The target is coenzyme PQQ synthesis protein D (PqqD) from Aliiruegeria.

Target sequence: MNATYATTDGVLESKLGDETVLLDMESGQYFGLDPVGSFVWHGLKDGKAPAEIIARLSEEFTDVPDSARADVVTFLRELAEKKLISPNA

Starting nanobody, numbered sequentially along the chain: QVQLQESGGGLVQAGGSLRLSCAASGRTDRITSMGWFRQAPGKEREFVATINWRAGRTYYTDSVKGRFTISRDNAKNTVYLQMNSLKPDDTAVYYCAARLSFIYDLDNPEDAYYWGQGTQVTVSS

Modelled complex:
């Protein structure tokens, strides 16, 4: 996937070690992103396309599974469903 | 799409030790963390311990800290809970749990887990 995504305005983030805490100010909901989720989230914030983020996973983590592309696609769908990201126009 | 099989429960005297095991099968390549919850009769299920699958970081509820140790064997897709200095208050059904998602609701973290059927731990005085 070569499209890029924007993180939603009004989502505040805080780092907790190699995890990230998100606060959606509109709903008041808190979310946790584990270390892989945090890496993907910050790649999106840096303007990277999902394909580039996936290619860099093995540089940052051990034991990256063959399913990593599908796992990231599922995660992006979860972020979009929670209105934490949207595709760039 | 993950199946969890607990083992190692049983009856033990107070002060004793017990080791629980949980073997995962199915989409084990997707597991992001594994852990243990427990439910005593008439109480809500409570968090006991988790281990982050990729980073190896562990977390414990305060009441078990220093007594219980969670560990993993990635080659066997298995997590263990070593329970030492057991007390009658530790009596519960212990559930293995696995998360396959990189995102979780901090207010409802249980919604992101797959669950085993549970194993009974009974600590007699």
């Amino acid at each position: 996937m070569n499209a890029t995504y924007a993180t939603t305005d009004g989502v505040l983030e805080s780092k907790l070690g190699d995890e990230t805490v998100l606060l959606d100010m509109e709903s008041g909901q808190y979310f946790g992103l584990d270390p892989v989720g945090s890496f993907v989230w910050h790649g999106l914030k840096d303007g990277k396309a999902p394909a580039e983020i996936i290619a860099r996973l093995s540089e940052e983590f051990t034991d990256v599974p063959d399913s990593a592309r599908a796992d990231v696609v599922t995660f992006l769908r979860e972020l979009a469903e929670k209105k934490l990201i949207s595709p760039n126009a | 799409q993950v199946q969890l099989q607990e083992s190692g429960g049983g009856l033990v005297q107070a002060g004793g030790s017990l080791r629980l095991s949980c073997a995962a099968s199915g989409r084990t390549d997707r597991i992001t963390s594994m852990g243990w919850f427990r439910q005593a009769p008439g109480k809500e299920r409570e968090f006991v311990a988790t281990i982050n699958w990729r980073a190896g970081r562990t977390y414990y509820t305060d009441s078990v800290k220093g007594r219980f140790t969670i560990s993993r064997d990635n080659a066997k897709n298995t997590v263990y809970l070593q329970m030492n200095s057991l007390k009658p208050d530790d009596t519960a059904v212990y559930y293995c749990a696995a998360r396959l998602s990189f995102i979780y609701d901090l207010d409802n973290p249980e919604d992101a887990y797959y669950w085993g059927q549970g194993t009974q731990v009974t600590v007699s005085s």

All structures and outcomes here are computed predictions, and none has been tested by experiment.

## Mutant 1: R30K

R30K is predicted to preserve affinity relative to the starting nanobody, our first reference. In CDR1, Arg30 lies against the target's helical Asp71 and forms a salt bridge with it. Lysine keeps the charge but makes no lasting contact, so the bridge appears dispensable in this setting. The reference is unchanged.

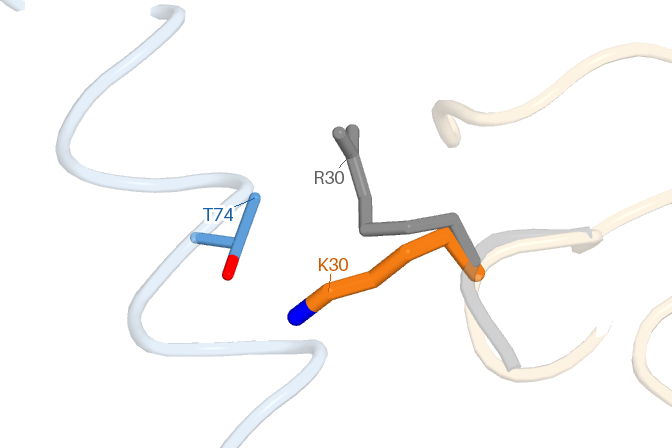
R30K near target Thr74, with the earlier binder laid onto the new pose; in close-ups the old side chain is gray, the new one orange and target residues blue. These views use one predicted model apiece and draw its polar contacts as dashes; the description keeps to bonds found in a majority of the models.

## Mutant 2: R27Y

With R27Y, the nanobody is expected to match the reference as a binder. Arg27, also in CDR1, pairs with target Asp71, whereas tyrosine finds no stable partner. Other binder arginines reach the same aspartate, which may explain why this one can be spared. The mutation is not kept.

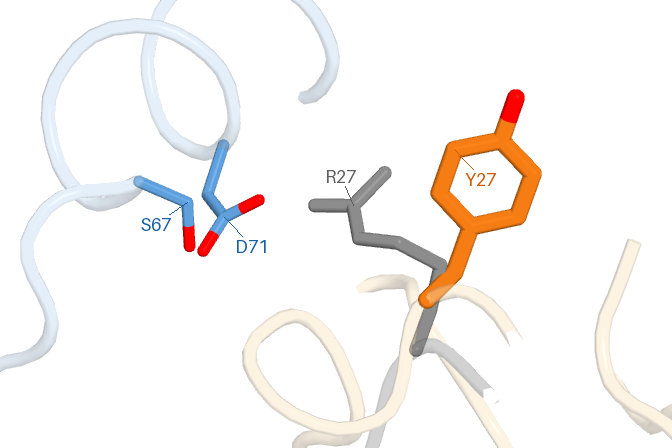
R27Y with target Ser67 and Asp71.

## Mutant 3: W53L

The predicted affinity of W53L is an improvement over the reference. Trp53 in CDR2 has no persistent contact with the target, and leucine only grazes target Asp63. However, the binder's Ala55 now rests against target Phe61. Removing the bulky indole may let CDR2 settle closer to this target loop. The mutant becomes the reference.

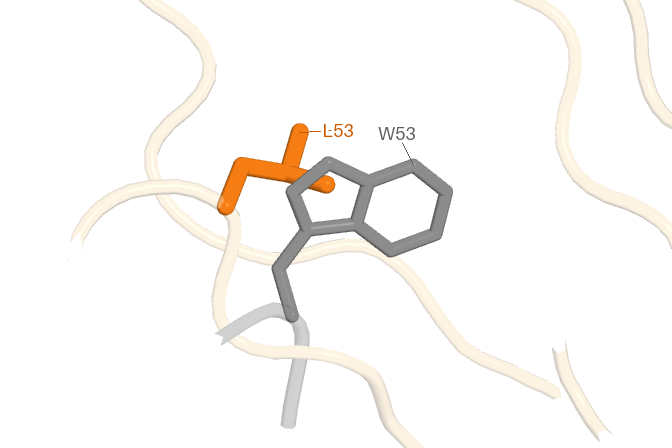
W53L, with no target residue close enough to be drawn.

## Mutant 4: T32Y

For binding to the target, T32Y is computed to be strongly unfavorable. Thr32 in CDR1 just brushes target Asp34, and with tyrosine the nanobody can no longer be placed reliably. A plausible reading is that a large ring does not fit at this edge of the interface. Threonine stays.

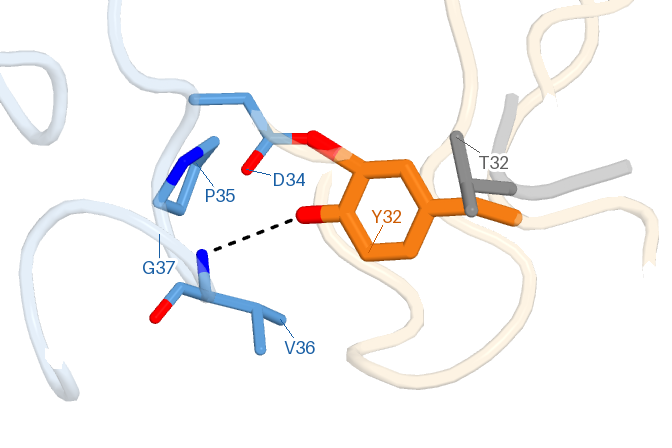
T32Y with target Asp34, Pro35, Val36 and Gly37.

## Mutant 5: R54I

Consider R54I, which is predicted to help binding greatly. Arg54 in CDR2 lies across target Val36 and Pro65 and forms a salt bridge with target Asp71. Isoleucine gives up the bridge but keeps the nonpolar contacts, for which a compact hydrocarbon seems better suited than a long, charged chain.

Elsewhere, binder Arg30 gains a hydrogen bond to target Thr74, binder Arg57 pairs with target Glu60, and binder Tyr59 leans on target Asp18. Part of the benefit may therefore come from a better seating of the surrounding loops. The reference now carries W53L and R54I.

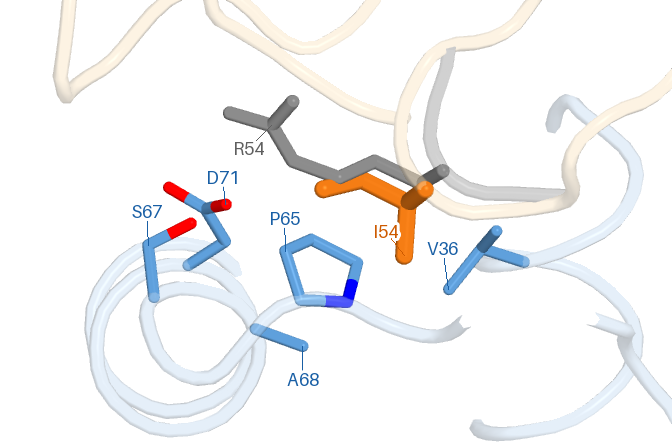
R54I with target Val36, Pro65, Ser67, Ala68 and Asp71.

## Mutant 6: I54F and F102Y

The I54F/F102Y mutant is predicted to lower affinity sharply. Phe54 extends the contacts of isoleucine to target Leu57, Val64 and Ala68. In CDR3, Phe102 makes a backbone hydrogen bond with target Asp34 and sits among target Val36, Gly37, Asp71, Val72 and Phe75. Tyrosine keeps this arrangement except for Val72.

Binder Arg30 now rests on target Thr74 and binder Arg72 pairs with target Asp63, but the Arg57 bridge and Tyr59 packing gained with R54I disappear. Either larger side chain could be displacing the loops, and their effects cannot be separated. Neither is kept.

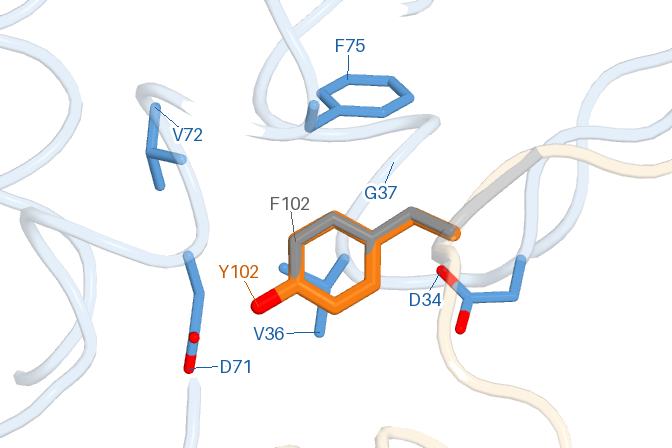
F102Y with target Asp34, Val36, Gly37, Asp71, Val72 and Phe75.

## Mutant 7: Y59P and R99L

If Y59P and R99L are made together, the reference is expected to remain the better binder. Tyr59 in CDR2 rests on and hydrogen-bonds to target Asp18, while Arg99 in CDR3 forms a salt bridge with target Asp34. Neither replacement can donate a side-chain hydrogen bond, and neither stays in contact. Binder Ile54 picks up target Ala68, but binder Arg57 loses target Glu60. These acidic residues probably need polar partners, although the cost cannot be assigned to one mutation. Both are set aside.

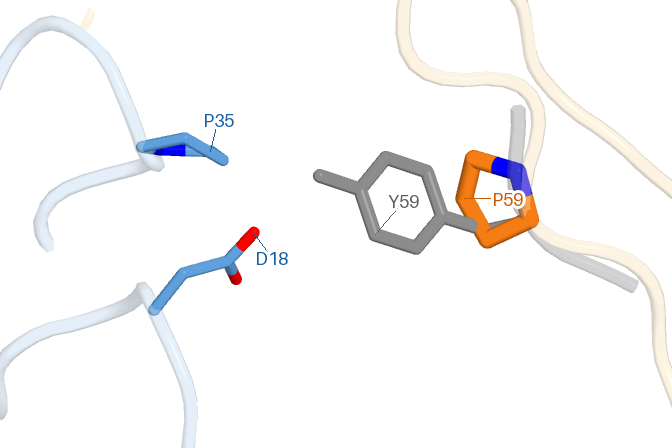
Y59P with target Asp18 and Pro35.

## Mutant 8: I103T

The computed affinity of I103T shows a steep decline from the reference. Ile103 in CDR3 fits between the target's strand residues Phe31 and Leu33 and its helical Phe75, Glu78 and Lys82. Threonine adds a hydrogen bond to Glu78 but no longer reaches Phe31 or Lys82.

Binder Tyr104 gains packing on target Glu19, while binder Leu106 loses its backbone hydrogen bond to target Tyr30. The new polar contact appears to be poor compensation for underfilling a largely hydrophobic pocket. Isoleucine is retained.

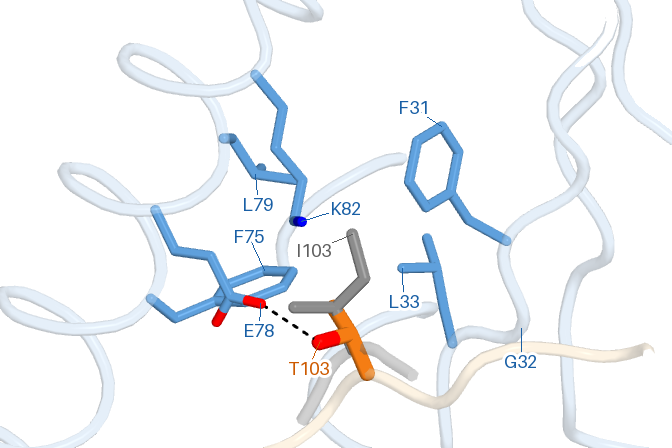
I103T with target Phe31, Leu33, Phe75, Glu78 and Lys82 among the residues drawn.

## Mutant 9: Y104E and L106I

Together, Y104E and L106I are modelled as highly unfavorable for binding. These CDR3 positions run along a target strand, with backbone hydrogen bonds from binder 104 to target Gly32 and from binder 106 to target Tyr30. The backbone pairing survives, and Ile106 reproduces leucine's contacts with target Val21, Tyr30, Phe31 and Gly32.

Glu104, however, loses tyrosine's hydrogen bond to target Glu19 and brings a like charge near it. In CDR2, Ala55 gains target Pro35, but Arg57 leaves target Glu60 and Phe61, and Tyr59 stops packing on target Asp18. Glutamate is the likelier cause, though it is not tested alone. The reference stands.

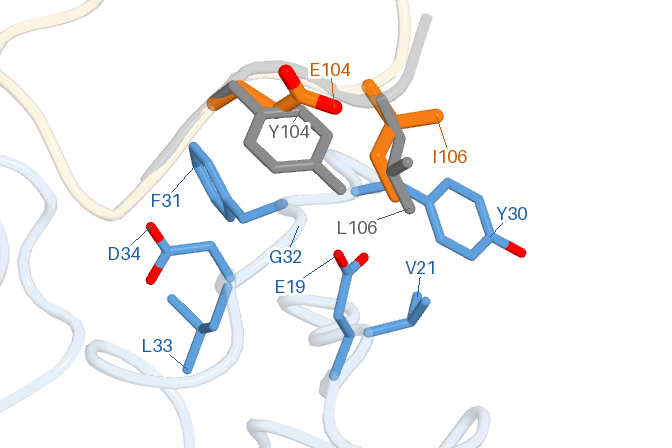
Y104E and L106I with target Glu19, Val21 and Tyr30 through Asp34.

## Mutant 10: I54L and I103L

Next come I54L and I103L, which together are predicted to hurt binding severely. Leu54 keeps target Val36 and Pro65 and adds Val64. Leu103 stays in the pocket but exchanges target Lys82 for Leu79. Binder Tyr104 gains target Leu33, while binder Tyr59 and Phe102 lose their packing on target Asp18 and Val72, respectively.

Leucine is as large as isoleucine but branches farther from the backbone, so shape may matter at one or both sites. The contact changes are modest for so large a decline. Both isoleucines remain.

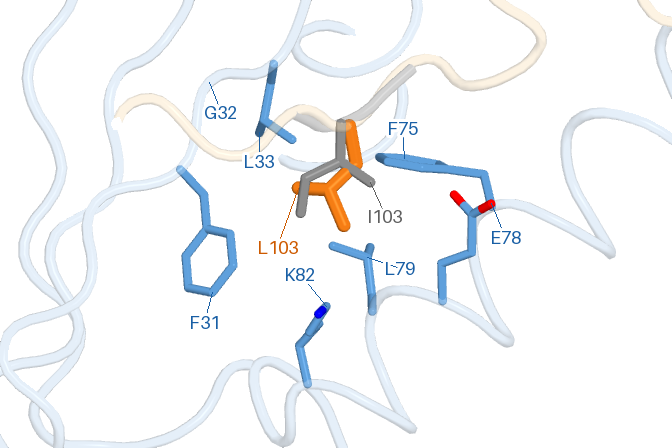
I103L with target Phe31, Leu33, Phe75, Glu78, Leu79 and Lys82 among the residues drawn.

## Mutant 11: D29Y

D29Y is predicted to lower affinity. Aspartate and tyrosine at this CDR1 position both merely skim target Ser67 and Asp71. The neighboring binder Arg30 loses its salt bridge to Asp71, but that loss is tolerated in R30K, so the contacts offer no firm explanation. Asp29 is kept.

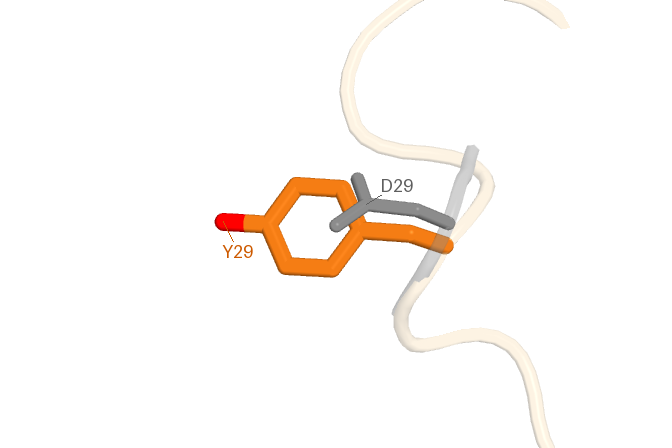
D29Y, with no target residue near enough to be shown.

## Mutant 12: F102Q and L106T

With F102Q and L106T, the mutant is expected to fall far short of the reference as a binder. Both CDR3 positions keep their backbone hydrogen bonds, but Gln102 loses target Asp71 and Val72, and Thr106 loses target Val21 and Gly32. Binder Tyr104 adds a contact with target Leu33. Each mutation trades a hydrophobic side chain for a smaller polar one, suggesting that backbone pairing needs the support of nonpolar packing. Neither is carried forward.

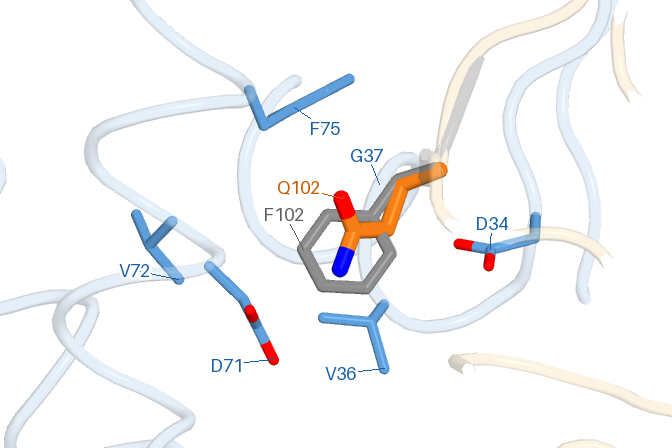
F102Q with target Asp34, Val36, Gly37, Asp71, Val72 and Phe75.

## Mutant 13: F102D and D105W

Predicted affinity for F102D/D105W drops far below that of the reference. In CDR3, Phe102 is closely surrounded by the target, whereas Asp105 only brushes target Tyr30. The mutant has no dependable binding pose. Aspartate at 102 would put a negative charge in a partly nonpolar site flanked by target Asp34 and Asp71, which is a likely problem, though the bulky tryptophan may also contribute. The reference is unchanged.

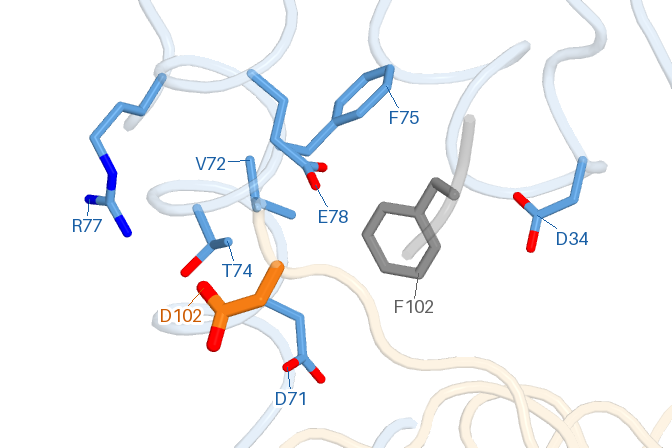
F102D laid onto the earlier design's pose, with target Asp34, Asp71, Phe75 and Glu78 among the residues drawn.

## Mutant 14: S101Y

S101Y is computed to have a very unfavorable effect on binding. Ser101 in CDR3 hydrogen-bonds to the target's helical Glu78. Tyrosine also offers a hydroxyl, but at the end of a long, rigid side chain, and the complex becomes uncertain. The position probably has room only for a short donor. Serine stays.

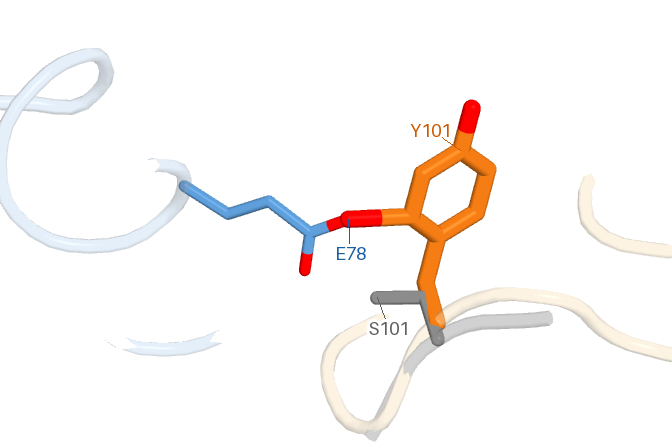
S101Y with target Glu78.

## Mutant 15: T32I and D107R

Now take T32I with D107R, a pair predicted to help binding. In the current reference, Thr32 of CDR1 rests against target Asp71. Isoleucine keeps that contact and the same branching, with much less bulk than the tyrosine tried earlier. In CDR3, Asp107 has no regular partner, while arginine lightly touches target Gly28 and Tyr30.

Binder Arg99 gains packing on target Asp34, and binder Arg30 loses its hydrogen bond to target Thr74. Closer packing or a more positive charge facing this acidic target could account for the gain, but neither mutation is isolated. Both join the reference.

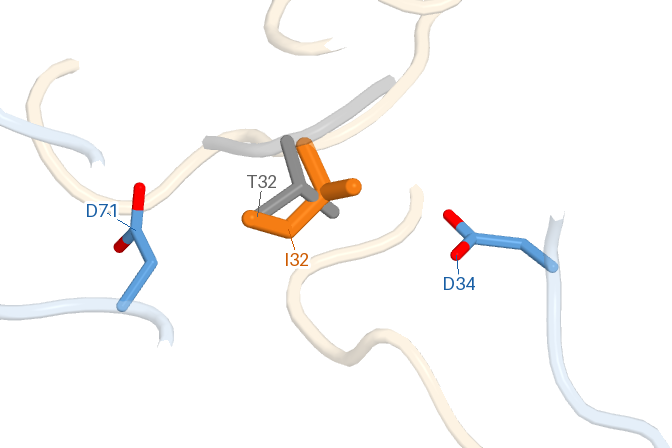
T32I with target Asp34 and Asp71.

## Mutant 16: Y104S

Y104S is predicted to reduce affinity greatly. Tyr104 in CDR3 lies over target Gly32, pairs with its backbone and hydrogen-bonds to target Glu19. With serine, no trustworthy pose emerges. Its short side chain presumably can neither cover the glycine nor carry a hydroxyl out to the glutamate. The mutation is dropped.

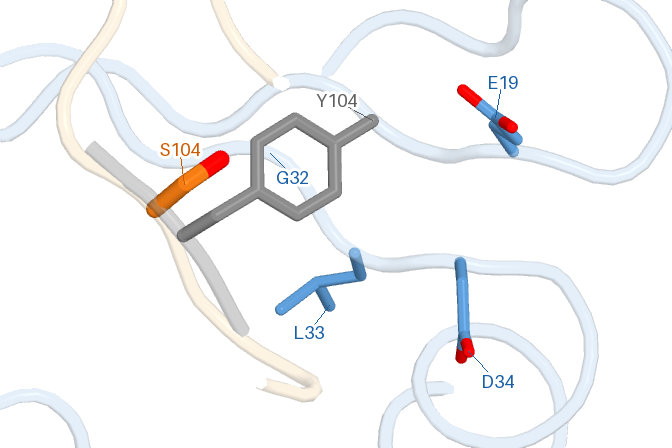
Y104S with target Glu19, Gly32, Leu33 and Asp34.

## Mutant 17: Y104G

If Y104G is introduced, the reference is expected to be by far the better binder. Glycine keeps the backbone hydrogen bond to target Gly32 but loses the packing there and the bond to target Glu19. Binder Ile103 also leaves target Leu33, binder Arg57 loses target Glu60, and binder Tyr59 no longer packs on target Asp18. The tyrosine side chain thus seems to steady the wider interface, and it is retained.

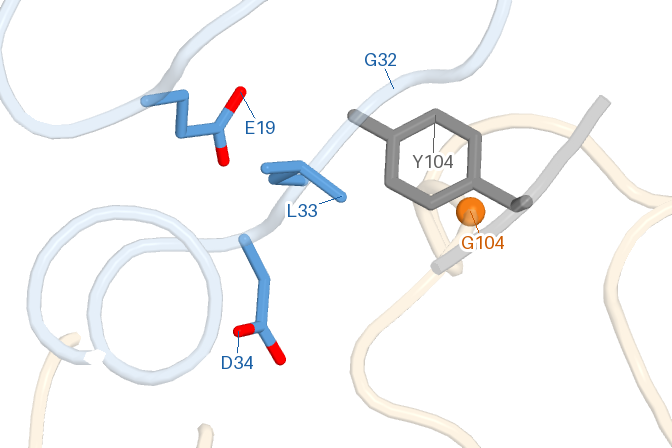
Y104G with target Glu19, Gly32, Leu33 and Asp34.

## Mutant 18: F102P

The modelled affinity of F102P marks a large decline from the reference, and its position on the target is unresolved. Proline removes the ring that reaches target Val36, Val72 and Phe75. It also constrains CDR3 and lacks an amide hydrogen, which could disrupt the backbone pairing with target Asp34. Phenylalanine stays.

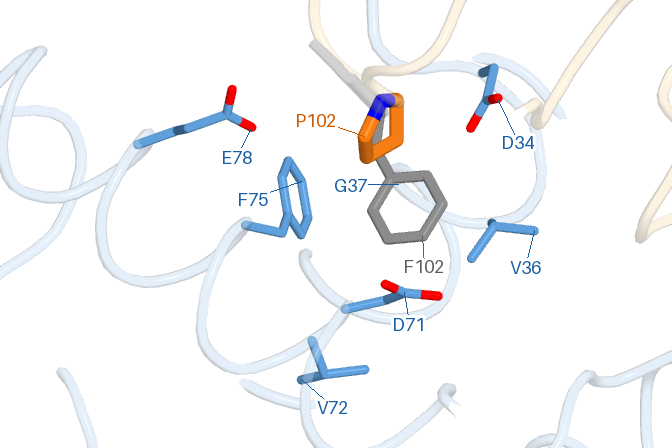
F102P with target Asp34, Val36, Val72 and Phe75 among the residues drawn.

## Mutant 19: N52R and Y104H

The combination of N52R and Y104H is predicted to be strongly unfavorable. Asn52 in CDR2 hydrogen-bonds to target Asp34, and Tyr104 in CDR3 to target Glu19. The mutant yields no credible pose. Arginine may be too long for the site despite its complementary charge, and histidine may be too short to replace tyrosine. Either could be responsible, and neither is kept.

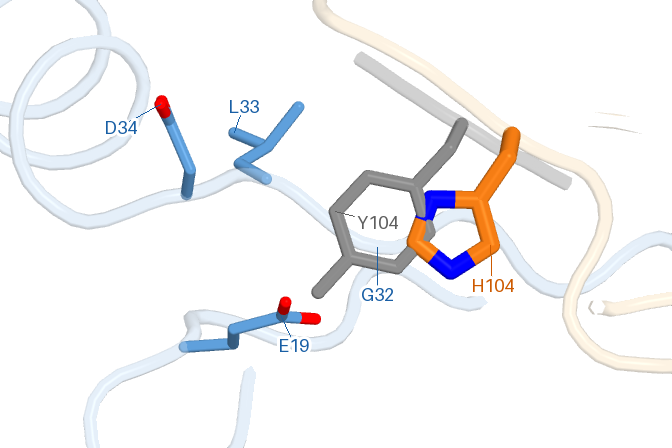
Y104H with target Glu19, Gly32, Leu33 and Asp34.

## The resulting design

The best design is mutant 15, which carries T32I, W53L, R54I and D107R. It has a confidently modelled interface and is predicted to bind far better than the starting nanobody.

Final sequence: QVQLQESGGGLVQAGGSLRLSCAASGRTDRIISMGWFRQAPGKEREFVATINLIAGRTYYTDSVKGRFTISRDNAKNTVYLQMNSLKPDDTAVYYCAARLSFIYDLRNPEDAYYWGQGTQVTVSS

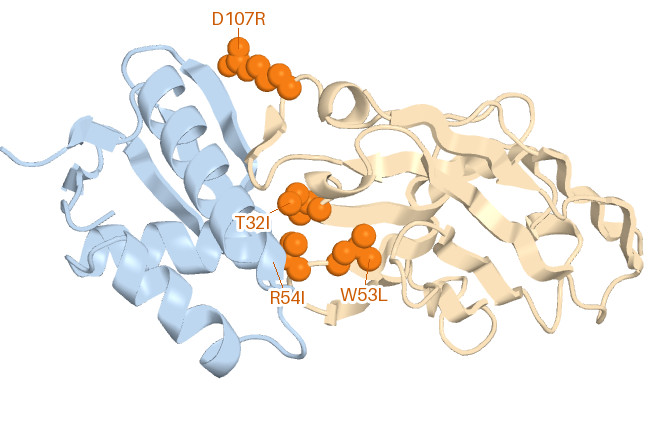
The final complex, with the target pale blue, the binder pale orange and the side chains that differ from the start shown as orange spheres.

## What PqqD wants from a binder

The predictions favor a CDR3 that pairs its backbone with target Tyr30, Gly32 and Asp34 and supports that pairing with closely fitted side chains. In the binder, this means a short hydrogen-bond donor at 101, phenylalanine at 102 against the target helices, isoleucine at 103 between strand and helix, tyrosine at 104 reaching target Glu19, and a hydrophobic residue such as leucine at 106. The evidence for 106 comes only from contacts and double mutants.

Around this core, the models favor leucine over tryptophan at binder position 53, and isoleucine at 54 against target Val36 and Pro65. Binder Asn52, Arg57, Tyr59 and Arg99 supply polar partners for target Asp18, Asp34 and Glu60, and binder Ile32 and Arg107 are favored as a pair. Individual salt bridges to target Asp71 appear less important.

The predictions argue against large rings at binder positions 32 and 101, tyrosine at 29, proline at 102, and small or polar replacements for the hydrophobic and aromatic residues of the CDR3 core. Negative charge at 102 or 104 also looks risky, given the target's nearby carboxylates.